Nanobody design against a Gemmataceae MaoC-like protein

The target was a MaoC-like domain-containing protein from Gemmataceae.

Target sequence: MSDETLDFEELDIGREWVSGERVVLADDVGAFADLTGDRNPVHLDPEFARTTPFRRCIAHGLLGLGLAGGLVWDALPVRPVALLGLREWNFRAPIFLGDVIRTRVTVQEKELQGRGRRGVVAWRVEILSQDGRVVQEGVMTMLIPTARRVANGQTTADAA

Starting nanobody, numbered sequentially along its chain: QVQLQESGGGLVQAGGSLRLSCAASGSIFRFLVTDWDRQAPGKQRELVATILSNGSTDYADSVKGRFTISRDNAKNTVYLQMNSLKPEDTAVYYCNANELIGFYEFDRYWGQGTQVTVSS

In silico complex, binder last:
């Protein structure tokens, strides 16, 4: 895998990258429930889940988003300084335990701010299941280093 | 519009085997959940077996170890292999599937059913 690190100025609108795969495990769901307190039985109780249209336990929607954060990090050709925001994140389909997910990340928008010291990129992010279905999608906005940021020792400034 | 057609039912002696087929008029790759249900005379319809898009399966307790659900994406067909059949397995067996058509929104398709009769 070629891992040339790009800076903000080298990101072309419309370029895309795809992450490696991640199997979503029962242990992931259990850990997320323990961490967050979200113990909805649709995630944890096979007997309850069987009564739903899903028939089986599904991952928390927010667990899917969290896993996407890690997959995006590994896929990006840049070293983000901070995640700044999420826009219009949609939960389209369930993620079953045992599903294999990956992300497709596309440069949607980019903007220089702070007299060229801040590069803000809006990434279109799609979470794909093993069958090619988009299960979640939206926009992650991130602070990306620019060529000009180095001159000031300013890295302690506007981290989100 | 996907249509489902069951086949493979019939009369069989107790202890015997049958394989039911559920042929789809379109790609089954799009199905999120596919089930076999059954309904005996005078009884409520019950879920027998389920297969998910990721290949994971589940079964009613009454059929575990005897029935196996599977699918063949190339033939757009879902199967129910029924072994060690018992008279209480006598029922009309229905194939049904759901397809995701929106944000957690599903269309469900049903077959017409195939009769399985298990003689003692």
């Amino acid at each position: 895998m070629s891992d040339e690190t790009l800076d903000f100025e080298e990101l072309d609108i419309g370029r895309e990258w795809v992450s490696g795969e991640r199997v979503v495990l029962a242990d992931d769901v259990g850990a997320f429930a323990d961490l967050t307190g979200d113990r909805n039985p649709v995630h944890l109780d096979p007997e309850f889940a069987r009564t739903t249209p899903f028939r089986r336990c599904i991952a928390h929607g927010l667990l899917g988003l969290g896993l996407a954060g890690g997959l995006v990090w590994d896929a990006l050709p840049v070293r983000p300084v901070a995640l700044l925001g999420l826009r219009e994140w949609n939960f389209r389909a369930p993620i079953f335990l045992g599903d294999v997910i990956r992300t497709r990340v596309t440069v949607q928008e980019k903007e220089l701010q702070g007299r060229g010291r801040r590069g803000v990129v809006a990434w279109r992010v799609e979470i794909l299941s093993q069958d090619g279905r988009v299960v979640q999608e939206g926009v992650m906005t991130m602070l990306i280093p620019t060529a000009r940021r180095v001159a000031n020792g300013q890295t302690t400034a506007d981290a989100a | 519009q996907v249509q489902l057609q069951e086949s493979g039912g019939g009369l069989v002696q107790a202890g015997g085997s049958l394989r039911l087929s559920c042929a789809a008029s379109g790609s089954i790759f799009r199905f999120l959940v596919t089930d076999w249900d059954r309904q005996a005379p005078g009884k409520q319809r019950e879920l027998v077996a389920t297969i998910l898009s990721n290949g994971s399966t589940d079964y009613a307790d009454s059929v575990k170890g005897r029935f196996t659900i599977s699918r063949d994406n190339a033939k757009n067909t879902v199967y129910l292999q029924m072994n060690s059949l018992k008279p209480e397995d006598t029922a009309v067996y229905y194939c049904n599937a759901n397809e995701l058509i929106g944000f957690y929104e599903f269309d469900r398709y049903w077959g017409q059913g195939t009769q399985v009769t298990v003689s003692s």

All structures and binding outcomes here were predicted by computation, and none was measured.

The first round tried Y104F in the binder's CDR3. Tyr104 lay against target Phe54 and the stretch from Phe91 to Pro94, with hydrogen bonds to the backbone of Arg92 and Ala93. The swap was predicted to be neutral, and the starting design remained the incumbent. Phenylalanine kept everything but the bond to Ala93, suggesting that the hydroxyl added little.

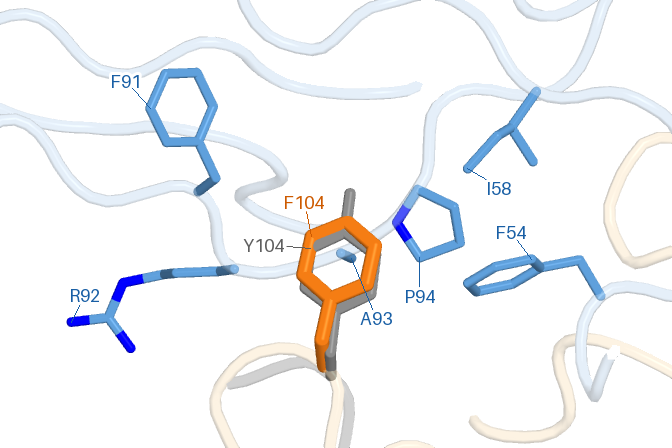
Y104F beside target Phe54, Ile58 and Phe91 to Pro94, with the old side chain gray, the new one orange and target residues blue. These views use one predicted model apiece and draw its polar contacts as dashes; the text counts only contacts that most of the models share.

Next came N54S+G102K. In CDR2, Asn54 hydrogen-bonded to target Asp99 and the backbone of Leu97, while Gly102 in CDR3 grazed target Arg92. Predicted affinity decreased. Ser54 lost both bonds and rested on target Gln130, Lys102 found no steady partner, and the binder's Tyr104 lost its backbone bond to target Arg92. Serine may have been too short, or lysine unwelcome near an arginine.

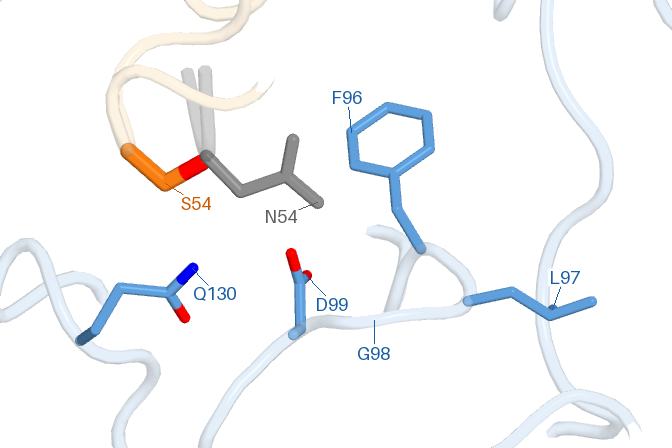
N54S with target Phe96 to Asp99 and Gln130.

In D35K+Y59F, the binder's Asp35 had formed a salt bridge with target Arg55, and Tyr59 had brushed target Arg50. The pair underperformed in silico. Lys35 put a positive charge beside Arg55, making repulsion a plausible cause, although Phe59 also lost its light contact.

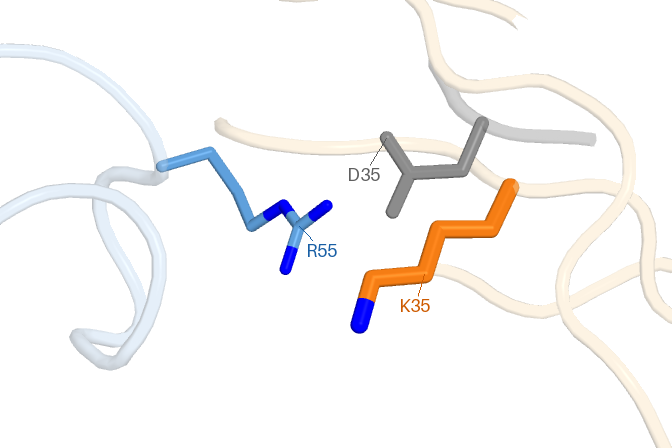
D35K next to target Arg55.

N98D altered a CDR3 asparagine that only skimmed target Pro53. This design was predicted to bind more weakly. Asp98 made the same faint contact, so the contacts did not explain the result.

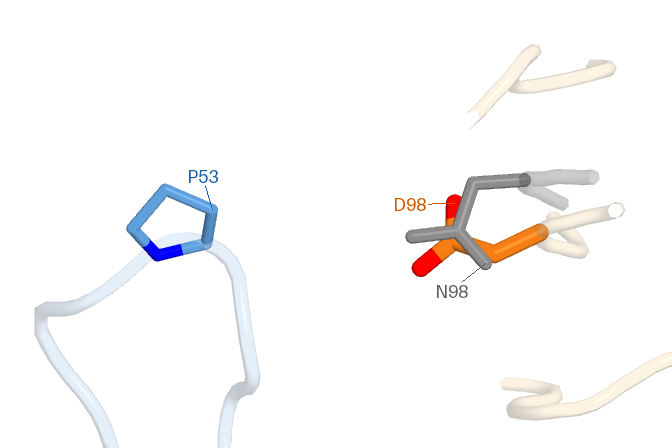
N98D next to target Pro53.

F29S+F106I replaced two binder phenylalanines, one in CDR1 against target Asp131 and one in CDR3 against target Phe54. Predicted affinity increased, and this became the incumbent. Ser29 just reached target Arg133, while Ile106 covered both Pro53 and Phe54. The binder's Asp37 gained a salt bridge with target Arg55, though its Asp58 lost one with target Arg50. A branched side chain may have fitted the nonpolar patch better, but neither swap was tested alone.

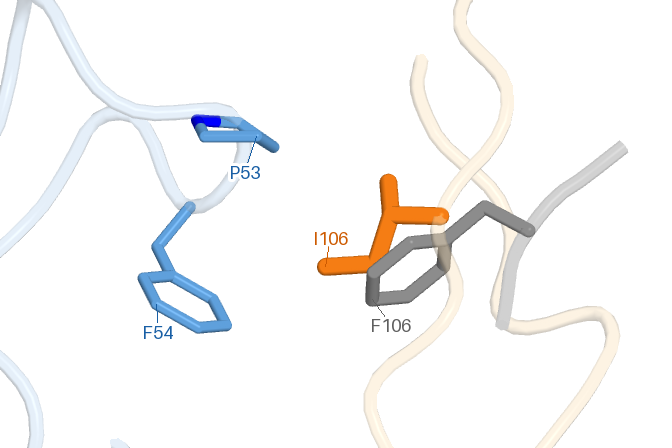
F106I against target Pro53 and Phe54.

T34M changed a CDR1 threonine with no steady target contact. The variant outperformed the incumbent in silico and replaced it. Met34 had no steady contact either, but binder residues Leu47, Ser53 and Ser56 gained contacts with target Arg55, Asp131 and Arg56, respectively. The effect was probably indirect, perhaps through packing within the nanobody.

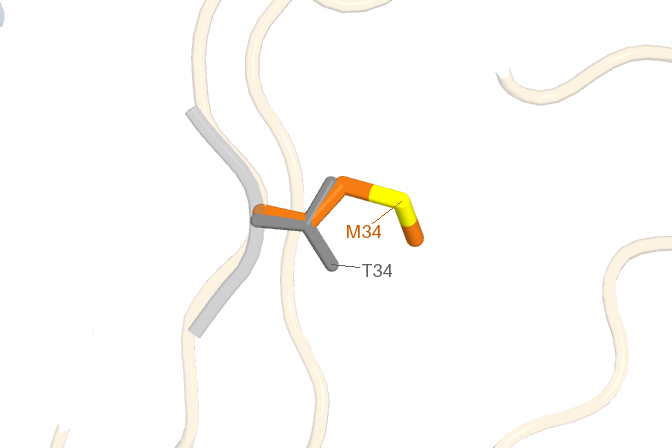
T34M, with no target residue close enough to draw.

R30N+Y104F combined a swap at the binder's Arg30, which lightly touched target Arg133, with removal of the hydroxyl from Tyr104, still seated between target Phe54 and Pro94. Predicted affinity decreased sharply. Asn30 stayed near Arg133 and Phe104 kept its packing, but the three-way support from binder residues Leu47, Thr50 and Ser53 weakened as they lost contacts with target Arg55, Arg56 and Asp131. The first round cast suspicion on R30N, albeit in a different background.

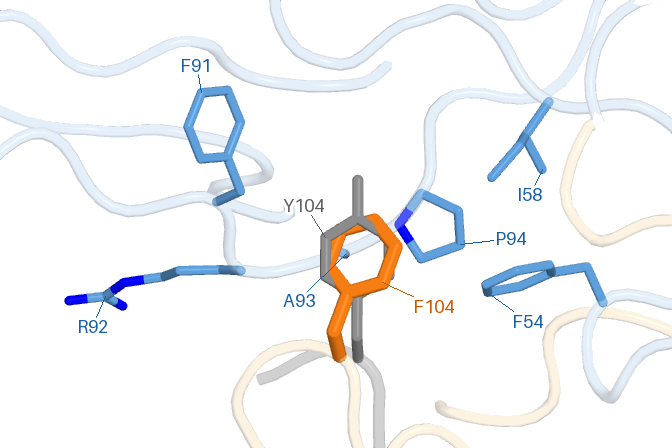
Y104F among target Phe54, Ile58 and Phe91 to Pro94.

Y104F was then tried alone on the same incumbent, where the tyrosine held its usual packing and backbone bonds. It was predicted to be neutral and was not kept. Again only the bond to target Ala93 disappeared. This pointed to R30N as the main source of the previous loss, though Arg30's slight contact did not show why.

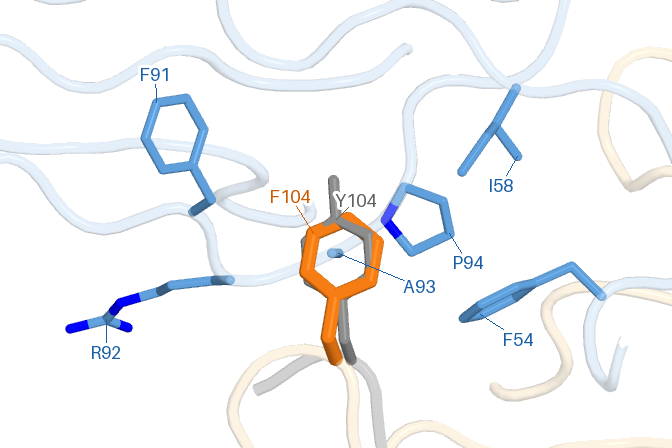
Y104F alone, with target Phe54, Ile58 and Phe91 to Pro94.

G102R+Y104F paired that same ring swap with a change at the binder's Gly102, at the fringe of target Arg92. The combination was expected to hurt. Arg102 made no steady contact, and Phe104 behaved as before, which implicated G102R. As with the earlier lysine, a long positive side chain may have been unsuitable near Arg92, or the loop may have needed glycine's flexibility.

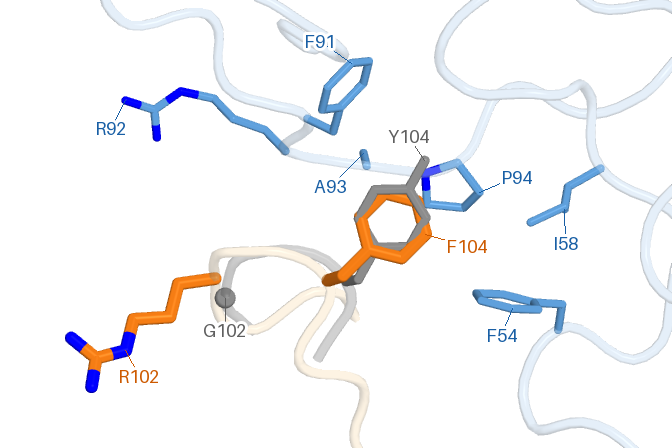
Y104F and G102R, with target Phe54, Ile58 and Phe91 to Pro94.

I51Q+L52G changed neighbours in CDR2. Ile51 had no steady target contact, whereas Leu52 lay against target Arg56 and Phe96. The design was predicted to bind more weakly. Both new residues merely grazed Arg56, which also lost contacts with the binder's Thr50 and Asp58. Removing leucine probably left a gap beside Phe96, although the glutamine could have contributed.

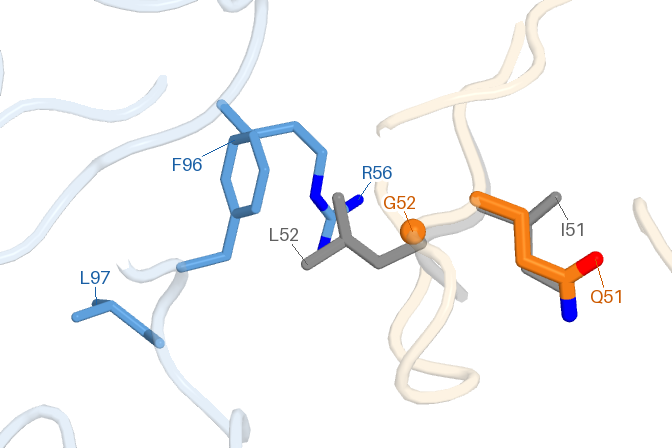
L52G and I51Q near target Arg56, Phe96 and Leu97.

For D58S+L100E, the binder's Asp58 was by then salt-bridged to target Arg50 again and leaned on Arg56, while Leu100 rested on target Ala93. The pair was predicted to be strongly deleterious. Ser58 kept the Arg56 contact but lost the bridge, and Glu100 lay on Ala93 and Pro94. Losing a charge pair and pressing a carboxylate onto nonpolar residues were both plausible costs.

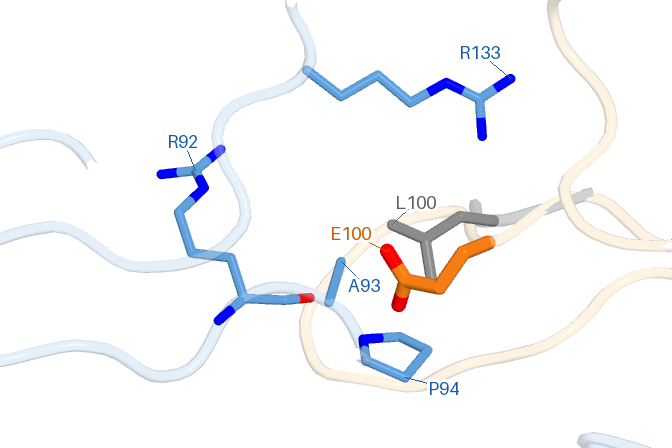
L100E near target Arg92, Ala93, Pro94 and Arg133.

V33I+Y104D involved the binder's Val33, which touched target Phe96, and Tyr104, with its broad footing on target Phe54 and Phe91 to Pro94. It underperformed badly in silico. Ile33 reached both Phe54 and Phe96, but Asp104 had no steady contact. The binder's Phe103 picked up some of the vacated contacts, while Leu32 and Leu100 lost their hold on target Pro94 and Ala93. Since phenylalanine had been tolerated at 104, loss of the ring was the likeliest cause.

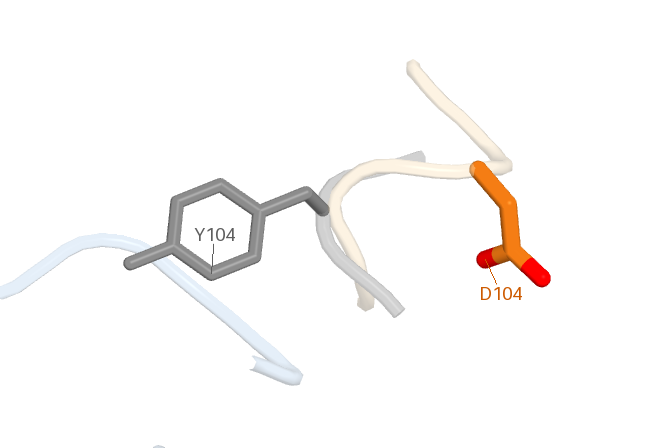
Y104D, with the old binder laid onto the new pose and no target residue close enough to draw.

In D35G+N98Q, the binder's Asp35 was salt-bridged to target Arg55, and Asn98 had come to hydrogen-bond with the backbone of target Pro53. The design was predicted to bind more tightly and became the incumbent. Gly35 made no steady contact, Gln98 kept the bond, and the binder's Arg30 gained a backbone hydrogen bond to target Arg133. The Asp35 bridge was apparently dispensable, perhaps because the binder's Asp37 also paired with Arg55. Glutamine, unlike the aspartate tried earlier, can donate a side-chain hydrogen bond, but the two swaps' contributions could not be separated.

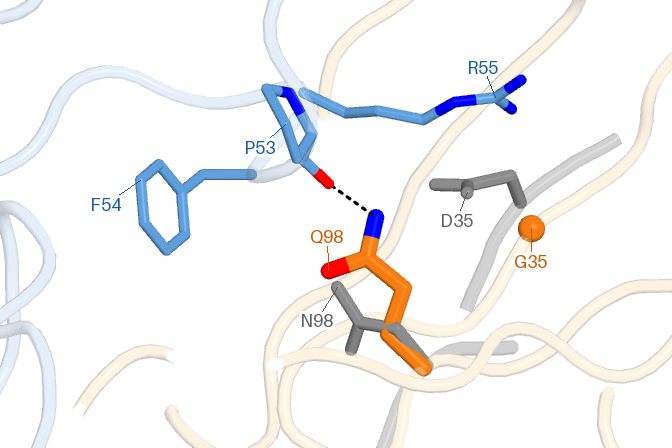
N98Q and D35G near target Pro53, Phe54 and Arg55.

S53G+N54D returned to CDR2. Ser53 hydrogen-bonded to target Gln130 and Asp131, and Asn54 bonded to target Leu97 and Asp99 while touching Gly98. Predicted affinity decreased steeply. Gly53 had no steady contact, and Asp54, despite a new bond to Gln130, sat close to the like-charged Asp99. The lost hydrogen bonds and the repulsion probably both mattered.

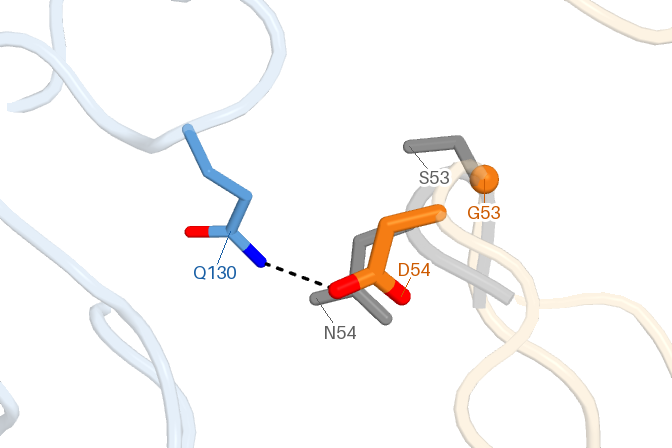
N54D and S53G near target Gln130, with the old binder laid onto the new pose.

I51W enlarged a binder residue that now just brushed target Arg56. The swap was predicted to be deleterious. Trp51 touched Arg56 no more than isoleucine had, and the binder's Thr50 even gained a hydrogen bond to it. The contacts offered no explanation, though the bulky ring may have strained the nanobody's own packing.

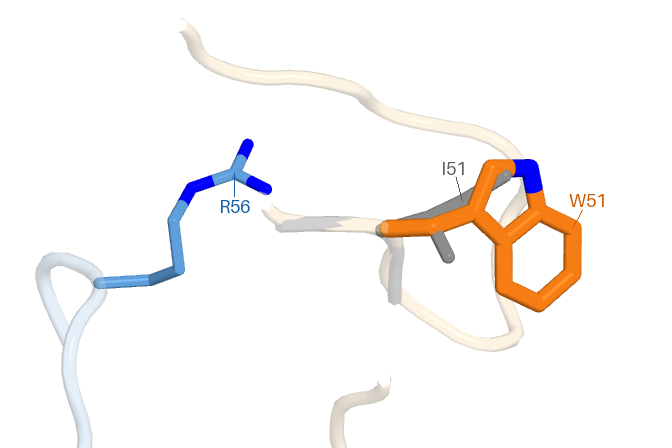
I51W near target Arg56.

T57Y+L100D replaced the binder's Thr57, in faint contact with target Arg56, and Leu100, on target Ala93. The pair was expected to hurt. Both new residues kept those contacts, but the binder's Leu32 left target Pro94 and its Ser53 lost the bond to target Gln130. An acid on a nonpolar surface was again a possible cause.

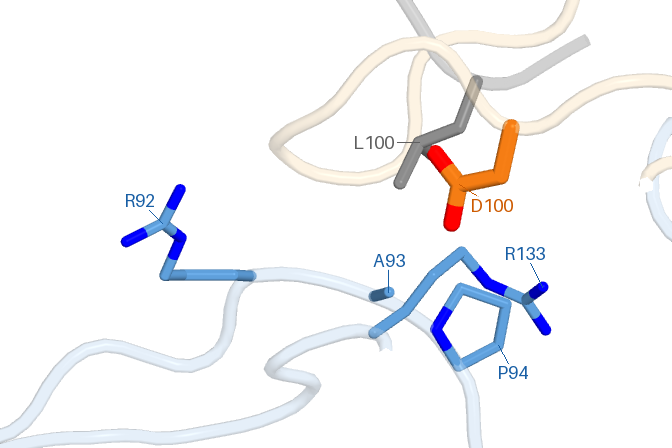
L100D near target Arg92, Ala93, Pro94 and Arg133.

S56R+L100Q changed the binder's Ser56, which made two hydrogen bonds to target Arg56, and Leu100, still on target Ala93. The design was predicted to bind much more weakly. The new arginine kept the backbone bond and reached target Gly98, but brought its charge close to the target's Arg56. Gln100 lay on Ala93 and Pro94, and the binder's Ser53 lost both its hydrogen bonds. Repulsion and a polar replacement for leucine could each have contributed.

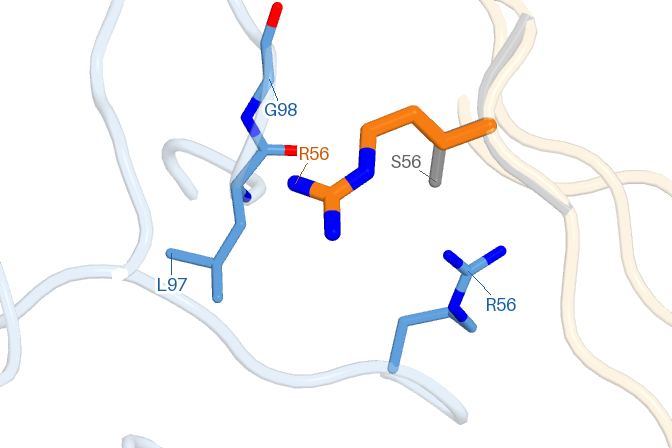
S56R near target Arg56, Leu97 and Gly98.

The best design overall carried F29S+T34M+D35G+N98Q+F106I. It far outperformed the starting nanobody in silico, and its interface was predicted with confidence.

Final sequence: QVQLQESGGGLVQAGGSLRLSCAASGSISRFLVMGWDRQAPGKQRELVATILSNGSTDYADSVKGRFTISRDNAKNTVYLQMNSLKPEDTAVYYCNAQELIGFYEIDRYWGQGTQVTVSS

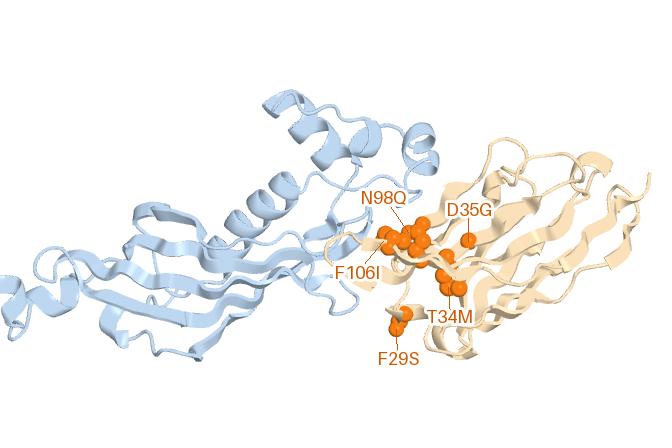
The final complex, with the target pale blue, the binder pale orange and side chains that differ from the start shown as orange spheres.

The predictions favored an aromatic ring at binder position 104, either tyrosine or phenylalanine, against target Phe54 and Phe91 to Pro94. Around it they favored nonpolar side chains, with the binder's Leu52 on target Phe96, Leu100 on Ala93 and Ile106 on Phe54. Every polar replacement for Leu100 fared worse, though always alongside another swap.

The target's Arg50, Arg55 and Arg56 were best met in the models by acidic or small polar residues, namely the binder's Asp58, Asp37 and Ser56. Neutral hydrogen-bond donors were favored elsewhere, with the binder's Ser53 at target Gln130 and Asp131, Asn54 at Leu97 and Asp99, and Gln98 at the Pro53 backbone. The predictions also favored Met34, Arg30 and Ile51 in the binder, despite their limited direct contact. They argued against positive charge at binder positions 35, 56 and 102 and against aspartate at 54, 98 and 104, although most of that evidence came from paired swaps.